# Reading a minibinder interface on CheW

The target is the chemotaxis protein CheW from Desulfovibrio.

Target sequence: MNSDDHSPTGMVQFGTFYLEGQLFGVDILRMREILLPQAMTQVPRATREMEGVINLRGQVIPVISLRQRLGIPRRPFDKRTRIINMEIDGMVVGFLVDAIGHVHRYARREINEPPVLYGGVETEAITGMVITEQGMLMVLDTARLISLDSLRNALDG

Starting binder sequence: PSSALEVILEDEEVTSAYLEDGEAYVELSDSDGNIREVPLSDIDEALVDPDDEELRFIFQLFRERLKQ

The predicted pose of the binder on its target:
């Protein structure tokens, strides 16, 4: 799908965050909430990437380890660990990240094709990259981060 | 200002920031575990420590989200 996000100037804004010292970003229009990690309830049919669920103001929110989704081993939480709730096709899903970054804005022409493999792992969720003074920002497509059907099945228990 | 602008107290931390019904809110927890919600518009962004990367991120994010 060619999803021009209809930015008035051809600019895209990314909320960025870290995983294993590498900078990643998603379109800020997908971000709904930033919160500290909470105790999580395990669910019987959880996928490998799923940490569990949290209850936020009466809503049950699945929480995914973004490290696991991208082939990076889990690590213990520390004071910088956050959950970022994102909206994906009408569903809110929480993603664990190592730390938040900043909001960055780039023209679409500054977004390059992603590397074919990084760290020996292919993932279709990395759909672009931006070269910055501090290294590369890896652009993620939130729709490719998770299977909504799998999450709905896990939550159906 | 109308403005009993809210101040985040020294013993408080931001436990969440979120958008609801067209307004952004910050949830704060004090050292006793008491929770309060404050509209983001009630927090004076000019008084935010420039090195508080999280609160700066929160202001940037929700400013853009509320422009709809």
């Amino acid at each position: 799908m060619n999803s021009d996000d209809h930015s008035p100037t051809g600019m895209v804004q990314f909320g960025t965050f870290y995983l294993e010292g590498q900078l990643f970003g998603v379109d800020i229009l997908r971000m709904r909430e930033i919160l500290l990690p909470q105790a999580m309830t395990q669910v019987p049919r959880a996928t490998r990437e799923m940490e569990g669920v949290i209850n936020l103001r009466g809503q049950v929110i699945p929480v995914i380890s973004l490290r696991q989704r991208l082939g990076i081993p889990r690590r213990p939480f520390d004071k910088r660990t956050r959950i970022i709730n994102m909206e994906i096709d009408g569903m809110v899903v929480g993603f664990l990240v190592d730390a938040i970054g900043h909001v960055h804005r780039y023209a679409r022409r500054e977004i390059n094709e992603p590397p074919v493999l990084y760290g020996g792992v292919e993932t279709e969720a990395i759909t672009g990259m931006v070269i910055t003074e501090q290294g590369m920002l890896m652009v993620l497509d939130t729709a490719r981060l998770i299977s909504l059907d799998s999450l709905r099945n896990a939550l159906d228990g | 200002p109308s403005s009993a602008l809210e101040v985040i107290l020294e013993d408080e931390e931001v436990t969440s920031a979120y958008l609801e019904d067209g307004e952004a809110y910050v949830e704060l927890s004090d050292s006793d575990g008491n929770i309060r919600e404050v509209p983001l518009s009630d927090i004076d962004e000019a008084l935010v420590d420039p090195d508080d990367e999280e609160l700066r991120f929160i202001f940037q994010l929700f400013r853009e989200r509320l422009k709809q």

The structures and binding effects described here, however believable, are computed predictions rather than measurements.

## The binder's first strand and helix

Binder T15 and A17 form backbone hydrogen bonds with target L36 and I34, respectively. What follows from T to A at position 15 and A to R at position 17?

Result: Predicted binding is greatly reduced, and no reliable complex emerges. Arginine may crowd the paired strands, though either replacement could be responsible. The starting design remains the incumbent, the best so far, on which each variant is built and against which it is judged.

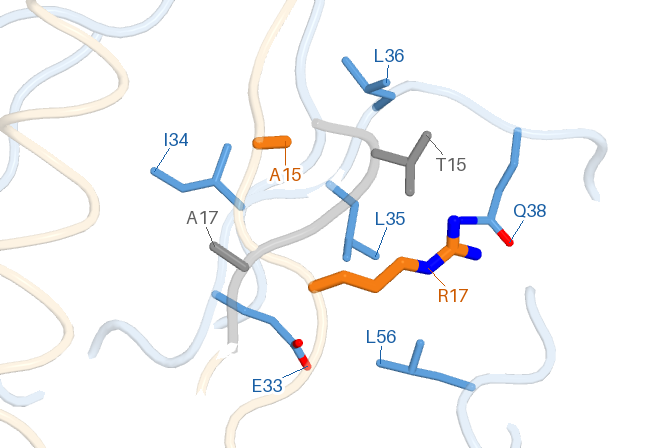
Replacements at binder positions 15 and 17 near target I34 and L36, with old side chains gray, new ones orange and target residues blue. In every panel, a dashed line is a polar contact in that particular model; the text follows the consensus of the predictions, so the two can differ.

Binder E37 grazes target R57, while E54 forms a salt bridge with target R82 and touches I100. What does E to R at both positions do?

Result: It reduces predicted binding. Binder R37 finds no lasting partner, and L19 loses its backbone bond to target R32. Binder R54 still touches target I100 but probably repels R82.

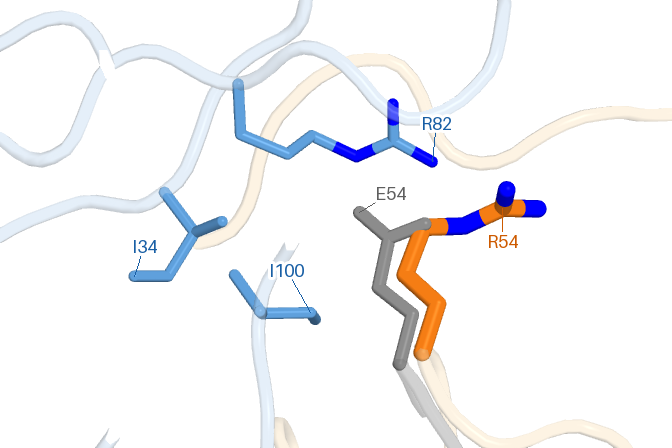
E to R at position 54, with target I34, R82 and I100.

Binder L61 rests against target I28, M31 and I34, and E64 against target Q13 and I28. How do L to W at position 61 and E to Q at position 64 fare?

Result: Predicted binding is reduced. Tryptophan additionally reaches target R32 and E33, while glutamine hydrogen-bonds to Q13 but leaves I28. The ring may be too bulky, or the lost charge may matter.

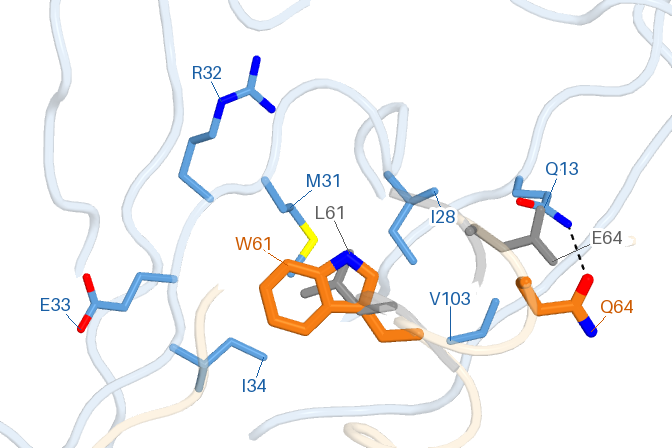
L to W at position 61 and E to Q at position 64, near target Q13, I28 and M31.

Binder E54 pairs with target R82, and binder R56 brushes target H102. What about E to R at position 54 with R to V at position 56?

Result: Predicted binding is sharply reduced, with no dependable placement of the binder. Both variants carrying R54 fall behind, consistent with repulsion from target R82, although neither isolates it.

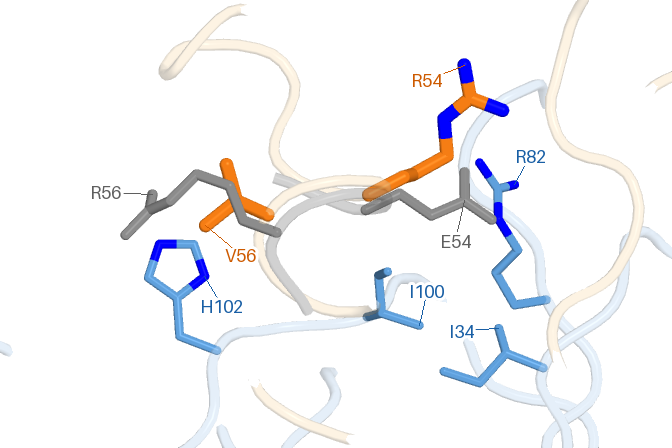
E to R at position 54 and R to V at position 56, near target R82 and H102.

Binder L19 makes a backbone bond to target R32, and L61 covers target I28, M31 and I34. What comes of L to V at position 19 and L to K at position 61?

Result: The reduction in predicted binding is large, and the binder's position is uncertain. Placing a charge on that nonpolar patch is a plausible cost.

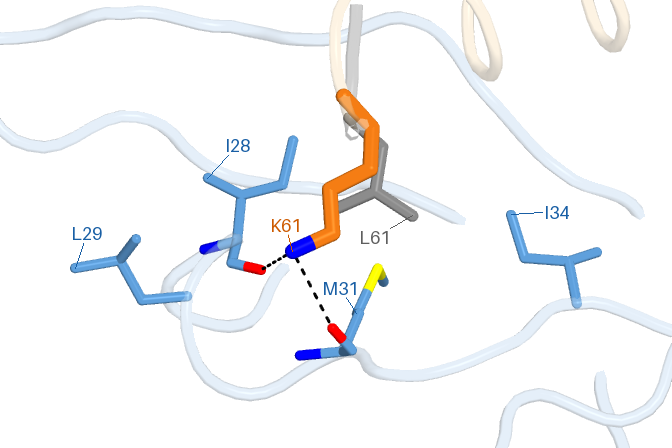
L to K at position 61, with target I28, M31 and I34.

Binder E37 lies at the fringe of target R57, and L61 on the same nonpolar patch. How do E to D at position 37 and L to V at position 61 compare?

Result: Predicted binding is essentially unchanged, so the incumbent stays. Binder D37 has no stable contact, and V61 only skims target I28, M31 and V103. Valine seems tolerable, perhaps helped by a new salt bridge from binder E64 to target R105.

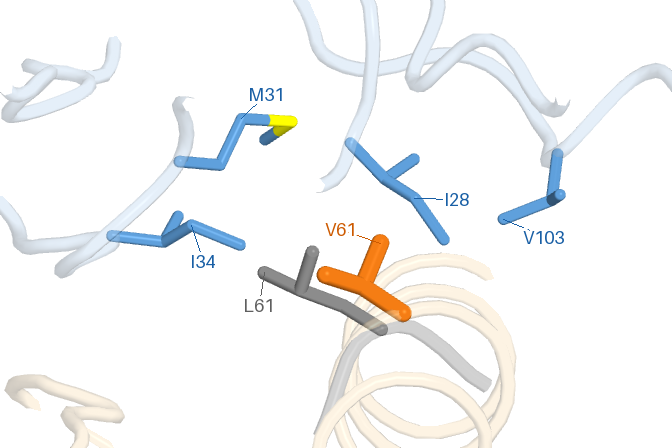
L to V at position 61, with target I28, M31, I34 and V103.

## Around target E33, L36 and R82

Binder Y18 lies against target E33 and R57, and E54 bridges to target R82. What happens with Y to R at position 18 and E to V at position 54?

Result: Predicted binding is improved, and this variant becomes the incumbent. Binder R18 touches target E33, whose charge may suit it despite nearby R57, and V54 leans on target R82. Binder E53 now pairs with target R80, and binder R56 hydrogen-bonds to target G101 and H102, so the gain may be partly indirect.

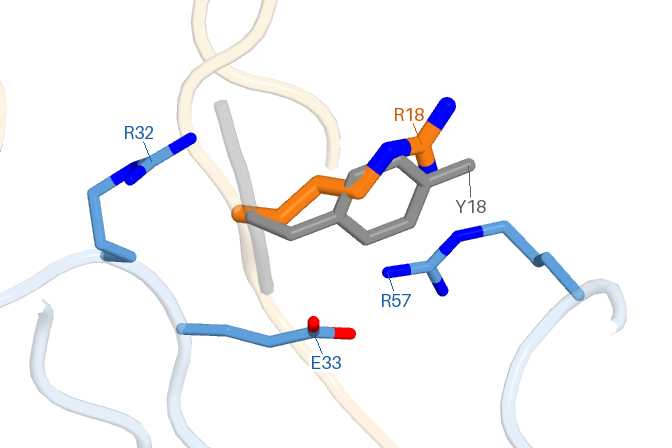
Y to R at position 18, with target R32, E33 and R57.

Binder S16 touches target L35, while D44 sits in a loop without a steady target partner. What is the effect of S to R at position 16 and D to N at position 44?

Result: Predicted binding is strongly reduced. Binder R16 keeps the contact and gains a salt bridge to target E33, but approaches target R57. Repulsion may outweigh the bridge; binder N44 still has no lasting contact.

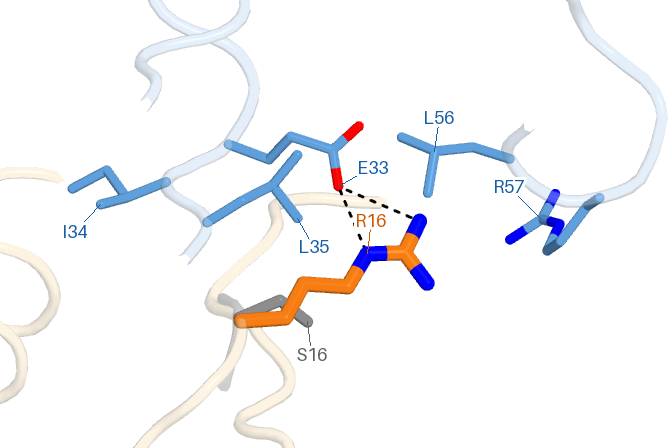
S to R at position 16, with target E33, L35 and R57.

Binder T15 meets target L36, while Q60 touches target H102 and V103 and bonds to the V103 backbone. What do T to I at position 15 and Q to E at position 60 bring?

Result: They improve predicted binding and are carried forward. The old contacts persist, and binder E60 adds a hydrogen bond to target H102. That bond may help, as may isoleucine's greasier surface against target L36.

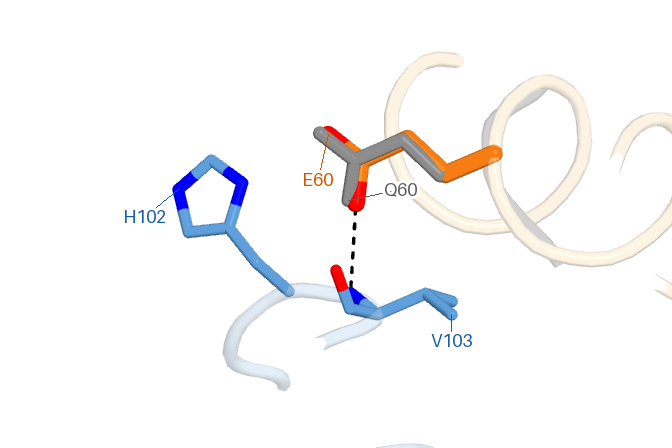
Q to E at position 60, with target H102 and V103.

Binder E53 pairs with target R80, and V54 touches target I34 and R82. Where do E to D at position 53 and V to M at position 54 lead?

Result: Predicted binding is improved, giving a new incumbent. Binder D53 pairs with target R82 instead and touches I100, while M54 extends its reach to target L35 and L36. The pair seems to divide the work, one supplying charge and the other nonpolar packing.

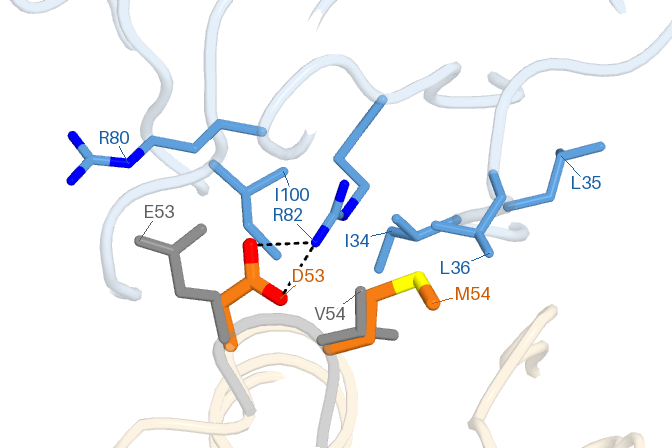
E to D at position 53 and V to M at position 54, near target I34, L36, R80 and R82.

Binder I15 nestles against target L36, and R18 against target E33 and R57. How does I to Q at position 15 with R to L at position 18 perform?

Result: Predicted binding is much reduced. Binder Q15 retains the backbone bond but loses the packing against target L36, and L18 touches target E33 without a complementary charge. Either loss could matter.

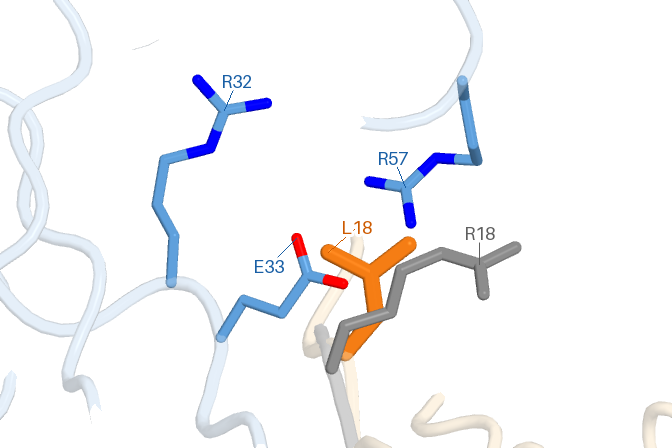
R to L at position 18, with target R32, E33 and R57.

Binder I15 touches target L36, and M54 spans target I34, L35, L36 and R82. What follows I to L at position 15 and M to E at position 54?

Result: A large reduction in predicted binding. Binder L15 keeps only the backbone bond. Binder E54 pairs with target R82, while D53 loses that partner and I100. The variant apparently gives up nonpolar packing merely to relocate a salt bridge.

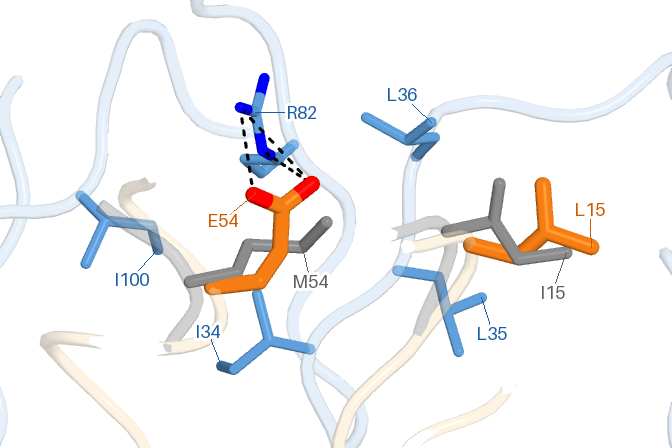
I to L at position 15 and M to E at position 54, near target I34, L36 and R82.

Binder S16 contacts target L35, and D53 engages target R82 and I100. What about S to R at position 16 with D to P at position 53?

Result: This pairing reduces predicted binding. Binder R16 adds contacts with target L56 and Q38 but again nears the positive R57. Proline touches target I100 yet cannot form the salt bridge, another likely cost.

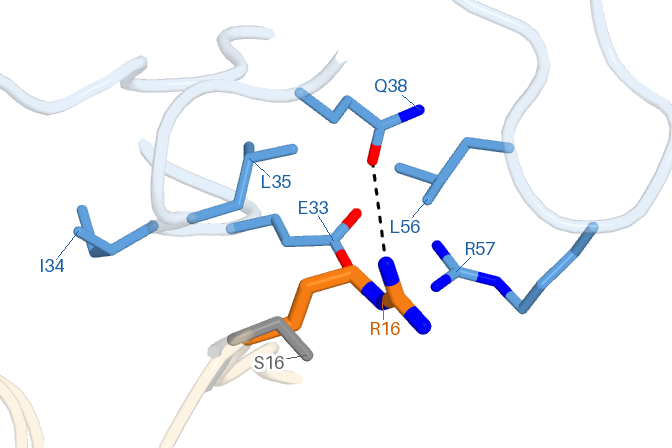
S to R at position 16, with target L35, Q38, L56 and R57.

## Target H102 and the flanking patches

Binder M54 reaches target I34, L35, L36 and R82, while R56 hydrogen-bonds to target G101 and H102. How do M to V at position 54 and R to H at position 56 fare?

Result: Predicted binding is about unchanged, and the incumbent stands. Binder V54 touches only target I34, and H56 has no persistent partner. The lost contacts may be dispensable, or offset by a new salt bridge from binder E27 to target R57.

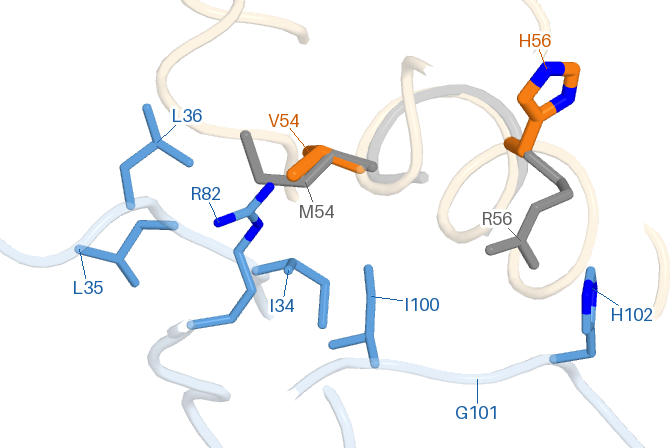
M to V at position 54 and R to H at position 56, near target I34, R82 and H102.

Binder F57 sits among target G15, M31, I34 and I100 through V103, and Q68 contacts target Q13 and L29. What do F to T at position 57 and Q to T at position 68 do?

Result: Predicted binding is reduced. Binder T57 reaches only target I34 and I100, and T68 scarcely meets its former partners. Threonine probably underfills the ring's site, though the loop replacement may contribute.

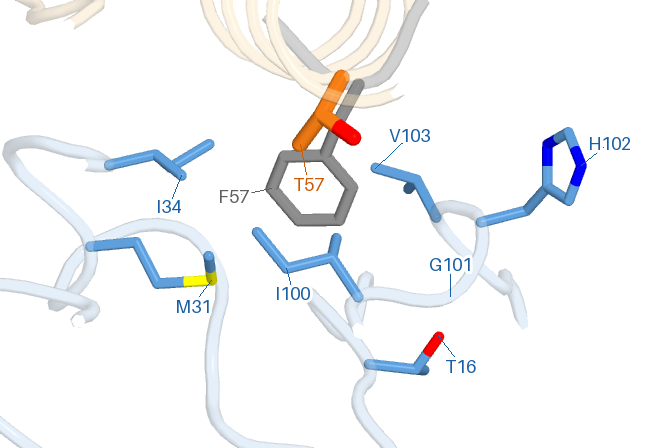
F to T at position 57, with target M31, I34, I100 and V103.

Binder I15 pairs through its backbone with target L36, and S16 touches target L35. What comes of I to P at position 15 and S to T at position 16?

Result: Predicted binding is heavily reduced, with no trustworthy bound arrangement. Proline lacks a backbone NH and fits strands poorly, so it probably disrupts the pairing.

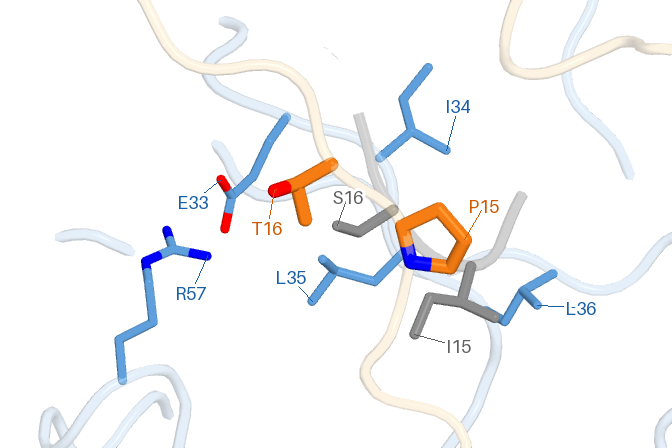
I to P at position 15 and S to T at position 16, near target L35 and L36.

Binder R18 lies between target E33 and R57, while E64 touches target V103 and bridges to R105. What if the charges swap, with R to E at position 18 and E to R at position 64?

Result: Predicted binding is greatly reduced. Binder E18 pairs with target R57 but faces the negative E33. Binder R64 hydrogen-bonds to target Q13 and loses the R105 bridge. The incumbent's charges seem better matched, though the effects cannot be separated.

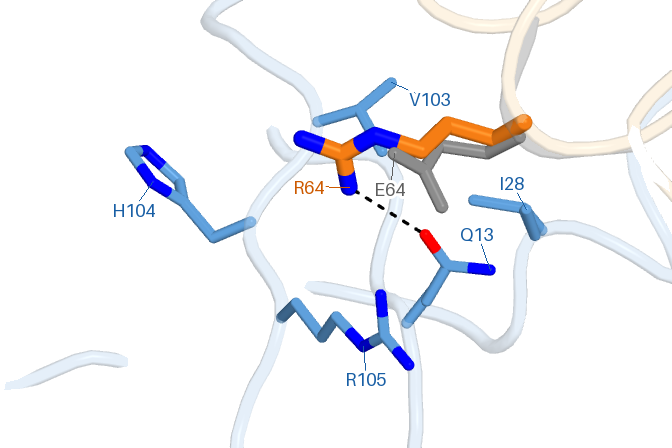
E to R at position 64, with target Q13, V103 and R105.

Binder I15 rests against target L36, and L61 against target I28 and M31. How do I to F at position 15 and L to K at position 61 turn out?

Result: Predicted binding is markedly reduced. Binder F15 preserves the L36 contacts. Binder K61 touches target I28 and bonds to the M31 backbone, while binder R65 loses hold of I28. Lysine again seems ill suited here, although phenylalanine may share the cost.

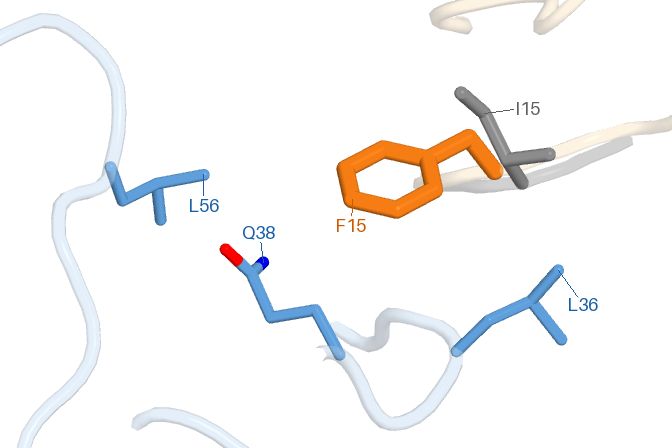
I to F at position 15, with target L36, Q38 and L56.

## The interface as a whole

The best design is the last incumbent, with predicted binding greatly improved over the start and a confidently modelled interface. It carries T to I at position 15, Y to R at 18, E to D at 53, E to M at 54 (by way of V) and Q to E at 60.

Final binder sequence: PSSALEVILEDEEVISARLEDGEAYVELSDSDGNIREVPLSDIDEALVDPDDDMLRFIFELFRERLKQ

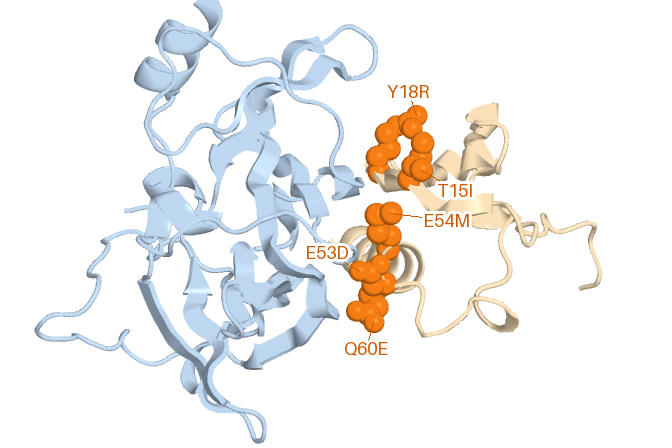
The final complex, with the target pale blue, the binder pale orange and side chains that differ from the start as orange spheres.

The predictions favor a binder strand whose positions 15, 17 and 19 pair through the backbone with target L36, I34 and R32. Its preferred side chains are isoleucine at 15, small residues at 16 and 17, and arginine at 18 beside target E33.

On the binder helix, they favor an aromatic ring at 57 and moderately sized nonpolar residues at 54 and 61, covering the target surface around I28, M31, I34 and I100. Acidic residues at binder positions 53, 60 and 64 complement target R82, H102 and R105.

Because replacements came in pairs, individual preferences remain inferences. The predictions argue against proline in the strand, arginine at 16, 17 or 54, lysine at 61, shrinking the ring at 57, and reversing the charges at 18 and 64.